# Designing a minibinder against a bacterial DUF4326 protein

The surface that the binder covers on this bacterial DUF4326 domain-containing protein consists mostly of loops, with a short helical stretch alongside. The binder is a helical protein of 79 residues that presents its second and third helices to this surface.

Target sequence: MMPKRIQMTRRKGGWRKDHPDAVVVARPSKWGNPYQGDGRGVDRAMLASLFGELMKRPEKSAFVEEVRRELRGKDLACWCPLDGPCHADVLLEIANRERE

Starting binder sequence: SMAEVRRLERQIRALIRRAVAINRGLGSEENAELIAGLRRWLRDAVAAGNVYQLKKVRETAEYWVDDFYEDLQEKLARQ

In silico complex, binder last:
């Protein structure tokens, strides 16, 4: 099975029982997106794009290596709706990218 | 305002204390890491005087307290 995003929910008996091995990537997890909305309209595509650009910076190379090592093969849980963008998509790509 | 910042900080600290107490029964390292993250986020939001962020910290702390509590109840029910 290809690793996938899991949507966290506030409902009892929710995502944790169905996906016990999924890694939480929502804040305050260390995998959380440091870019956040200001309450005036959240553009999830923009926040995910900013996260993607951040991961390309040289000072993030150690973090990117950590993503590759620890998140490879893991489902990733976040609050974002599954039919929309999320920084977890960036993490999935990085973690499961084939080595060159 | 600073009064609102201090009120939210007190509320969040109380939630964090509950999360810690519940996690003593679970012994979860993953939960401990989430609690540490909440403390860091609280510290940063208080330092910035950022009421919007403090409300997000409170909502998140409330979620994890409920989640840890449910997990503890399920663990105890299996014993």
């Amino acid at each position: 099975m290809m690793p996938k995003r899991i949507q966290m929910t506030r409902r009892k008996g929710g995502w944790r029982k169905d996906h016990p091995d999924a890694v939480v990537v929502a804040r305050p997890s260390k995998w959380g997106n440091p870019y956040q909305g200001d309450g005036r309209g959240v553009d999830r595509a923009m926040l995910a794009s900013l996260f993607g650009e951040l991961m390309k910076r040289p000072e993030k190379s150690a973090f990117v290596e950590e993503v590759r090592r620890e998140l490879r093969g893991k489902d990733l849980a976040c609050w974002c709706p599954l039919d929309g963008p999320c920084h977890a998509d960036v993490l999935l790509e990085i973690a499961n990218r084939e080595r060159e | 305002s600073m009064a609102e910042v201090r009120r939210l900080e007190r509320q969040i600290r109380a939630l964090i204390r509950r999360a810690v107490a519940i996690n003593r029964g679970l012994g979860s390292e993953e939960n401990a890491e989430l609690i540490a993250g909440l403390r860091r986020w609280l510290r940063d939001a208080v330092a910035a005087g950022n009421v919007y962020q403090l409300k997000k910290v409170r909502e998140t702390a409330e979620y994890w307290v409920d989640d840890f509590y449910e997990d503890l109840q399920e663990k105890l029910a299996r014993q």

Every structure and outcome here is a computed prediction, and none is a laboratory measurement. Each mutant is built from the parent sequence, meaning the best design so far, and is compared with it. Substitutions always refer to the binder.

## The loops facing helices 2 and 3

L34A, in helix 2, is predicted to cause a large loss in complex formation. The leucine only grazes target P28, yet with alanine the binder cannot be placed on the target with confidence. So light a contact does not explain so large an effect. The parent is kept.

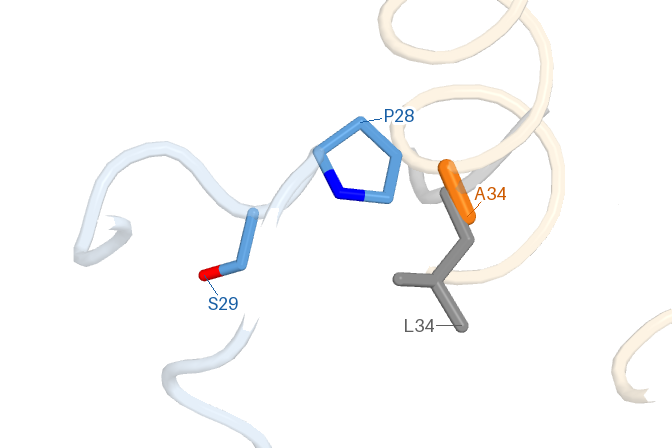
L34A beside target P28 and S29, with the old side chain in gray, the new one in orange and target residues in blue. These views use one predicted model apiece and draw its polar contacts as dashes; some don't hold up in repeat predictions, and the text doesn't count them.

Y52S, in helix 3, renders the binder less potent in the prediction. The tyrosine lies against the target loop of G37, D38 and G39, whereas serine makes no lasting contact. Glycines leave their backbone exposed, which probably suits a flat ring. Tyrosine stays.

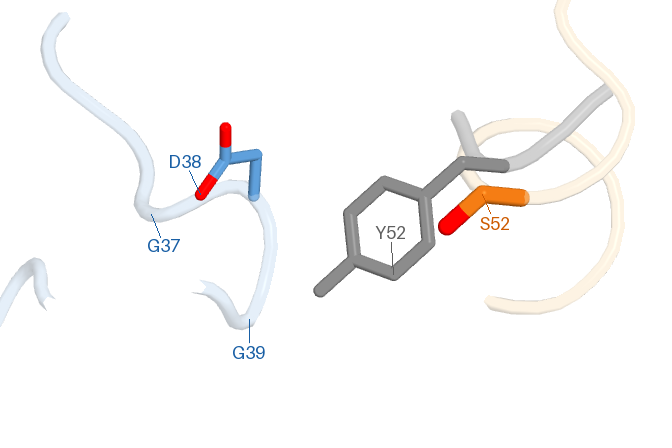
Y52S beside target G37, D38 and G39.

If E59V/Y63E is made in helix 3, binding is likely to be far poorer. Binder E59 brushes target R10, while binder Y63 rests against target M8, R10 and W79 and hydrogen-bonds to target W15. The mutant has no reliable bound position and is dropped. Losing the ring is a plausible cause, but the substitutions are not separated here.

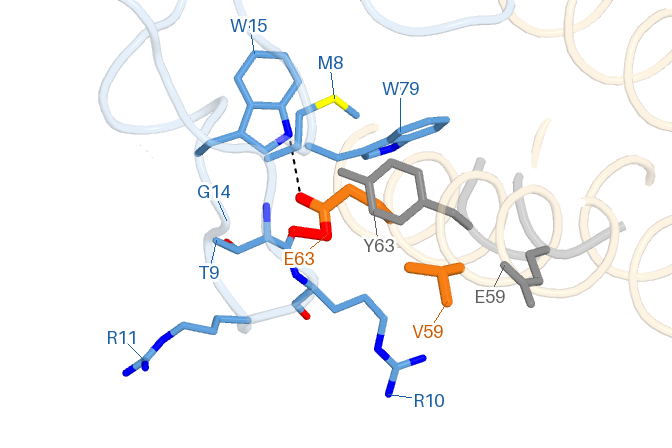
E59V/Y63E among target M8, R10, W15 and W79.

L34Y/W41Q, in helix 2, probably gives a much worse binder. In the parent, L34 grazes target P28 and W41 covers target R27 and P28; the mutant yields no trustworthy complex. Tryptophan offers arginine and proline a broad face that glutamine lacks, though either substitution could be responsible. Neither is kept.

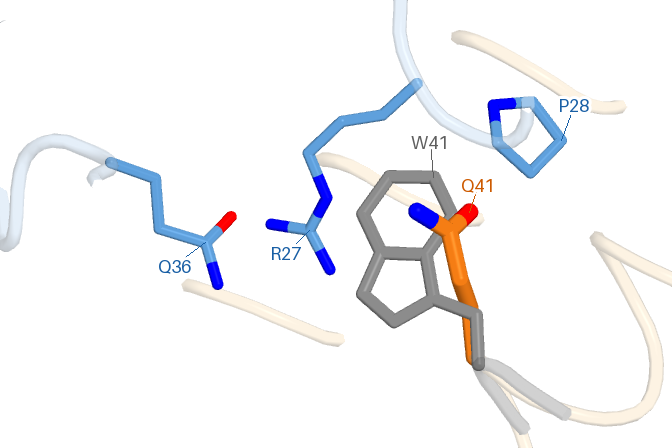
W41Q beside target R27, P28 and Q36.

## The target's R16 and the surrounding rim

D67V, in helix 3, brings a predicted gain in complex formation. The aspartate lies against target R16 and forms a salt bridge with it; valine keeps the contact without the charge. The contacts alone do not explain the gain, but valine may suit the arginine's hydrocarbon stem, and an exposed salt bridge often contributes little. D67V enters the parent sequence.

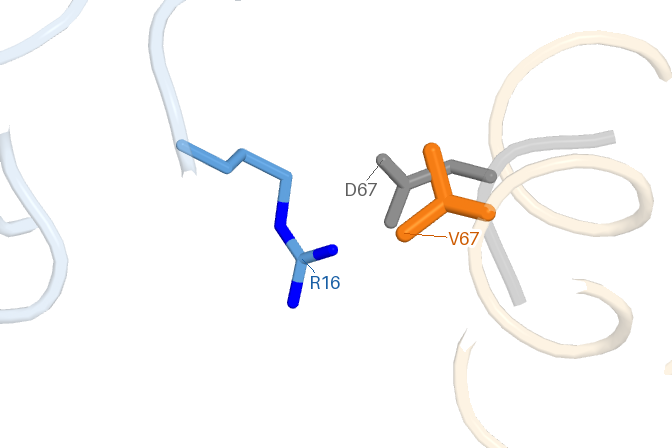
D67V beside target R16.

G37P, in binder helix 2, is expected to render the binder less potent. Proline presses against target P28, which the glycine hardly reaches. Binder E30 and N31 gain polar contacts with target R16, but binder L34 moves from target P28 to V24, Y63 loses target R10, and V67 loses target R16. Proline lacks a backbone NH and may distort the helix. Glycine stays.

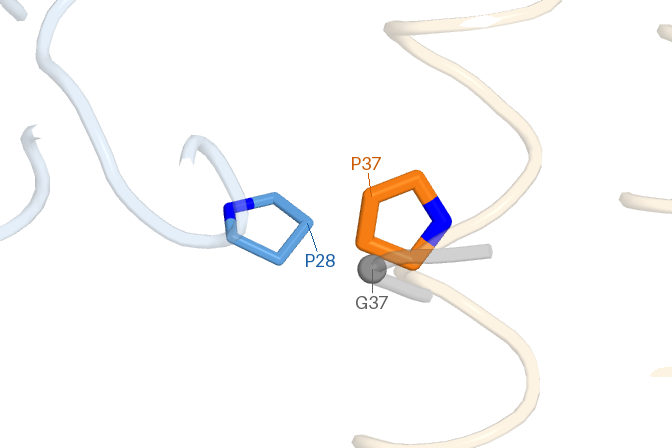
Binder G37P beside target P28.

If L38I/E59K is made, binding is likely to be poorer. Isoleucine in helix 2 only skims target P28, which the leucine meets fully, and binder L34 loses that proline too. Lysine in helix 3 puts a positive charge against target R10. Reduced packing and repulsion could both outweigh a new hydrogen bond from binder Y63 to the backbone of target T9. The parent is unchanged.

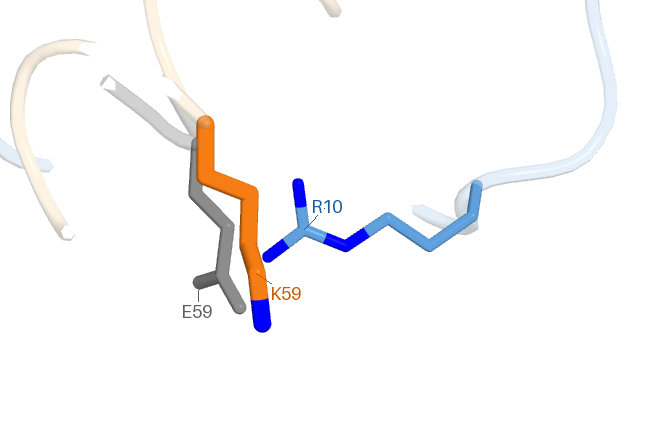
E59K beside target R10.

Y52F/E74Q, in helix 3, is probably a neutral change. Phenylalanine covers target D38 and G39 as tyrosine does, and also reaches target G37. Glutamine gives up a marginal contact with target K17. Together with Y52S, this suggests that the ring matters more than its hydroxyl. The pair is not carried forward.

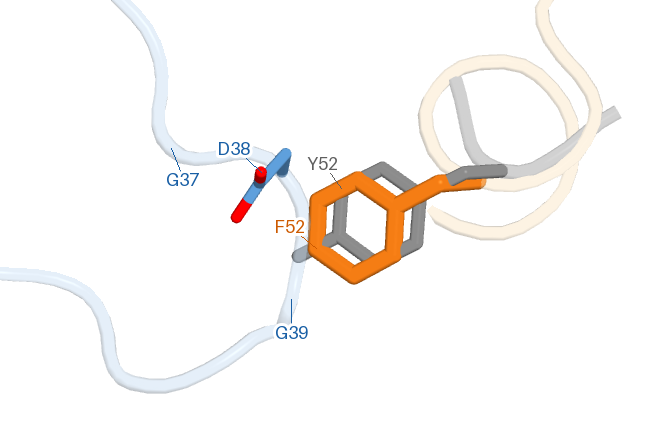
Y52F beside target G37, D38 and G39.

## The patches around target W79 and P28

For Y63V, in helix 3, the predicted consequence is a loss in complex formation. Valine still touches target R10 and W79, but loses target M8 and the hydrogen bond to target W15. The binder shifts: its E30 engages target R16 and V24, while its W41, Y52 and V67 lose target P28, G39 and R16, respectively. The tyrosine appears to help position the whole binder, and it stays.

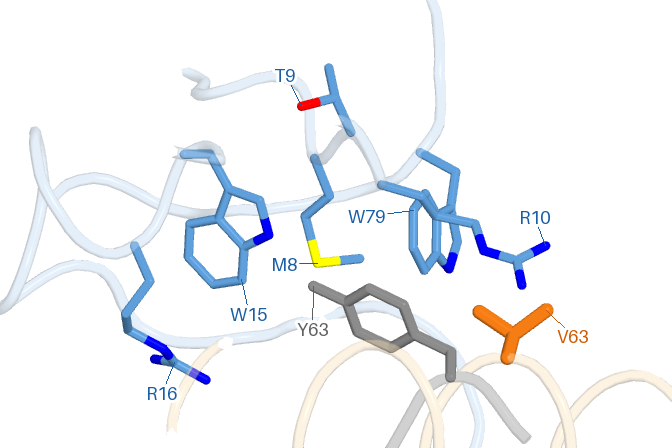
Y63V among target M8, R10, W15 and W79.

L38F, in helix 2, renders the binder more potent in the prediction. Both side chains lie against target P28, so no new partner accounts for the gain. Aromatic faces associate well with proline rings, and phenylalanine may simply fit more closely. L38F joins D67V in the parent sequence.

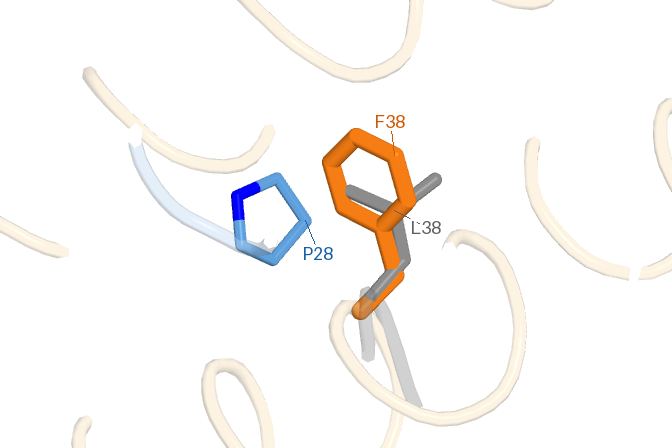
L38F beside target P28.

If F38V is then made, binding is likely to be poorer. Valine scarcely reaches target P28. Binder W41 and Q53 also lose target Q36, and Q53 loses its hydrogen bond to the backbone of target G37. Like the earlier isoleucine, this β-branched side chain seems poorly shaped to meet the proline. Phenylalanine stays.

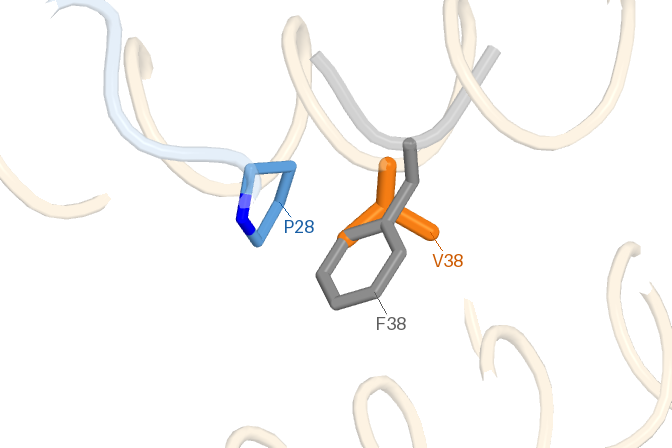
F38V beside target P28.

Y63A, in helix 3, probably gives a much worse binder. Alanine remains against target R10 and W79 but cannot hydrogen-bond to target W15. Again the binder shifts, bringing its E30 to target R16 and V24, while its W41 loses target P28 and Q36 and its Q53 slips off target Q36. As with valine, a small side chain seems unable to hold the original arrangement. The mutant is discarded.

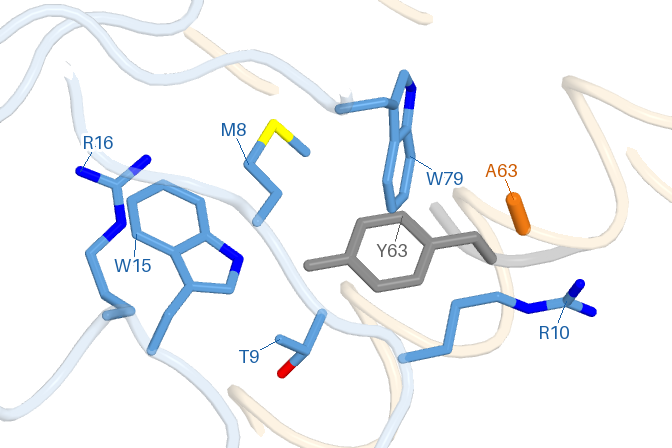
Y63A among target R10, W15 and W79.

## Around target R10 and S29

L34T/D71W leads to a predicted loss in complex formation. Threonine in helix 2 only brushes target P28, against which the leucine sits in this parent. Tryptophan in helix 3 touches target R16 but removes the aspartate's salt bridge. Either change could be costly, and neither is kept.

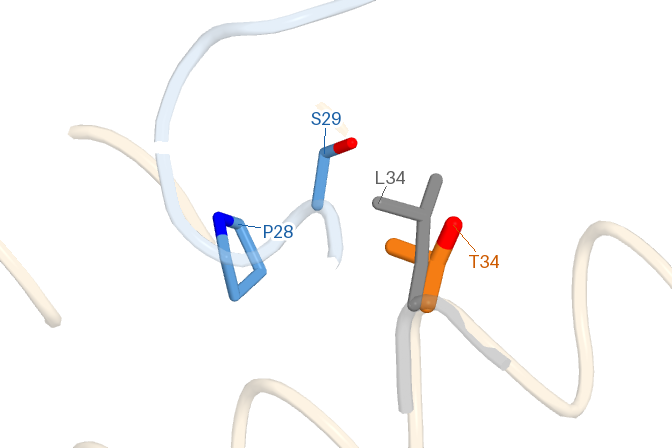
L34T beside target P28 and S29.

L34Y/T60E is expected to render the binder less potent. Tyrosine at 34 meets target S29 instead of P28. In helix 3, glutamate exchanges threonine's faint contacts with target R27 and P28 for a salt bridge to target R10 and a hydrogen bond to target W79. New polar bonds may not repay the cost of stripping water from a charge, though the tyrosine could equally be responsible. The parent stands.

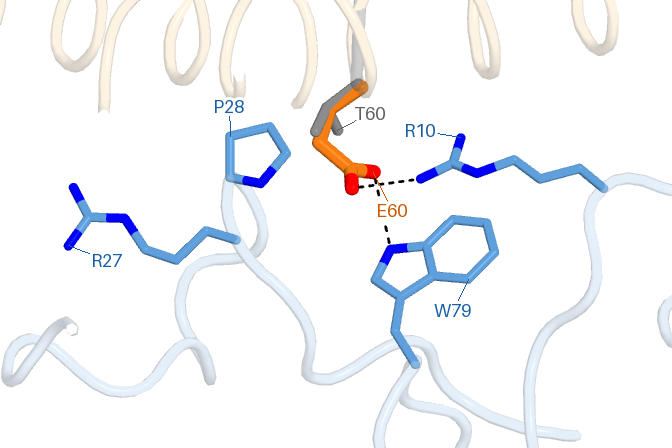
T60E among target R10, R27, P28 and W79.

If Y63F/E70M is made in helix 3, binding is likely to be poorer. Phenylalanine nestles among target M8, R10, W15 and W79 but has no hydroxyl to bond with W15. Methionine still touches target K12, without glutamate's complementary charge. Both remove a polar group, so the cost cannot be assigned to one. The pair is dropped.

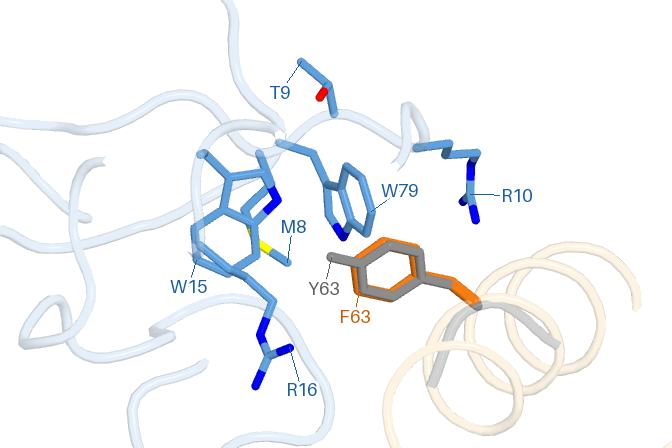
Y63F among target M8, R10, W15 and W79.

E59Q, in helix 3, is probably a neutral change. In this parent the glutamate lies against target R10, with a salt bridge and a backbone hydrogen bond, whereas glutamine makes only glancing contact. That charge pair therefore appears to contribute little. The parent keeps glutamate.

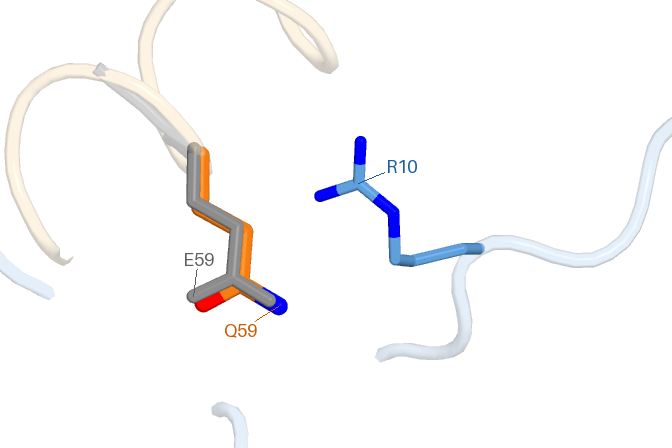
E59Q beside target R10.

For V20I/T60H, the computed consequence is a loss in complex formation. Position 20, in helix 1, has no lasting target contact with either side chain. Histidine at 60 touches and hydrogen-bonds to target W79, as glutamate does. Both mutants with a larger residue at 60 fare worse, which hints at crowding, but each carries another substitution. The parent is retained.

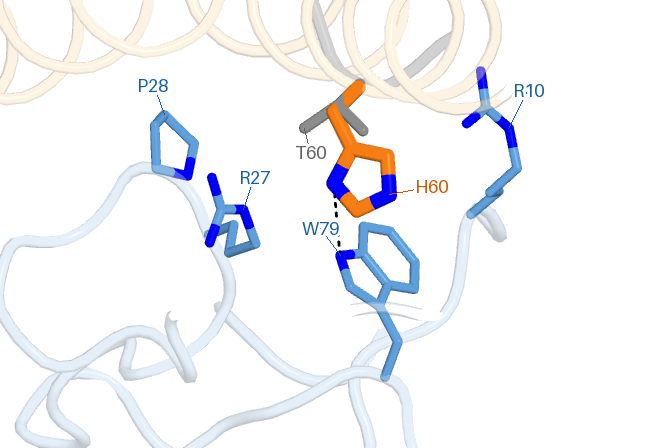
T60H among target R10, R27, P28 and W79.

E59Y/E70L, in helix 3, renders the binder less potent in the prediction. Tyrosine keeps the backbone hydrogen bond with target R10 and reaches target W79, but forms no salt bridge. Leucine loses target K12, and binder Q53 loses its bond to the backbone of target G37. Since E59Q tolerates losing the charge at 59, the tyrosine's bulk or the change at 70 is the likelier cause. Neither is kept.

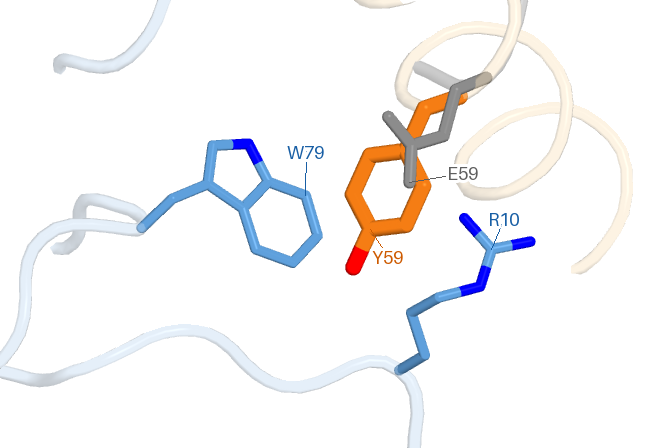
E59Y beside target R10 and W79.

If N31L/L34F is made in helix 2, binding is likely to be better. Position 31 has no stable target contact before or after. Phenylalanine at 34 extends the leucine's contact with target P28 to V24 and S29. Binder E33 also gains target K30, including a backbone hydrogen bond, and binder W64 gains target W15. The wider nonpolar contact is a plausible cause, although N31L may contribute indirectly. Both substitutions are carried forward.

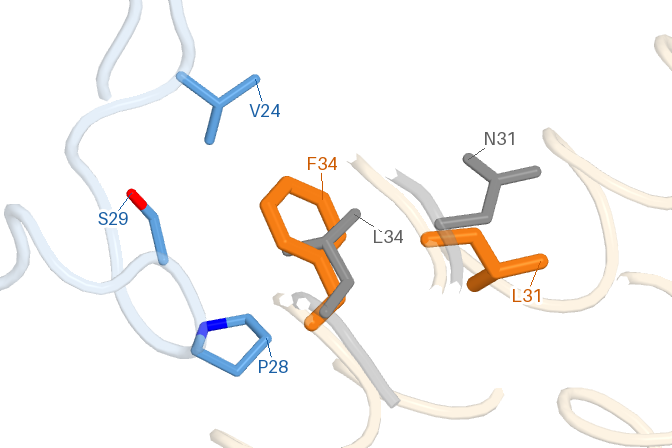
N31L/L34F, with target V24, P28 and S29.

## What this target wants from a binder

The best design carries N31L/L34F/L38F/D67V. It is predicted to bind far better than the starting sequence, and its interface is modelled with confidence.

Final binder sequence: SMAEVRRLERQIRALIRRAVAINRGLGSEELAEFIAGFRRWLRDAVAAGNVYQLKKVRETAEYWVDVFYEDLQEKLARQ

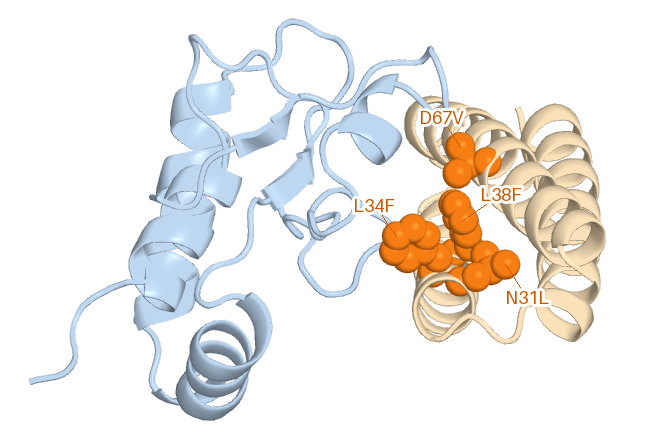
The whole final complex, with the target in pale blue, the binder in pale orange and side chains that differ from the start as orange spheres.

The predictions favor aromatic side chains around target P28, supplied by binder F34, F38 and W41. Phenylalanine at 38 is supported by a single substitution, while phenylalanine at 34 is tested only alongside N31L, and W41 is replaced only in a pair. Alanine at 34, valine at 38 and proline at 37 are disfavored. Both mutants with tyrosine at 34 also fare worse, so another ring is not necessarily equivalent.

On helix 3, the predictions favor tyrosine at 63, lying against target R10 and W79 and hydrogen-bonding to target W15; small side chains there let the binder shift. Position 52 suits a ring, either tyrosine or phenylalanine, against the target's glycine-rich loop, and position 67 suits valine over aspartate beside target R16. Binder W64 against target M8, W15 and V24, and binder Q53 against target Q36 and G37, also form part of the interface but are untested.

Charge needs judging site by site. The salt bridge at 59 appears dispensable, whereas every mutant that replaces binder E70, near target K12, or binder D71, near target R16, is predicted to bind worse. Those results come from paired substitutions, as do the warnings against lysine at 59 and larger residues at 60. Overall, the predictions favor close nonpolar fit and a preserved Y63 over extra polar bonds.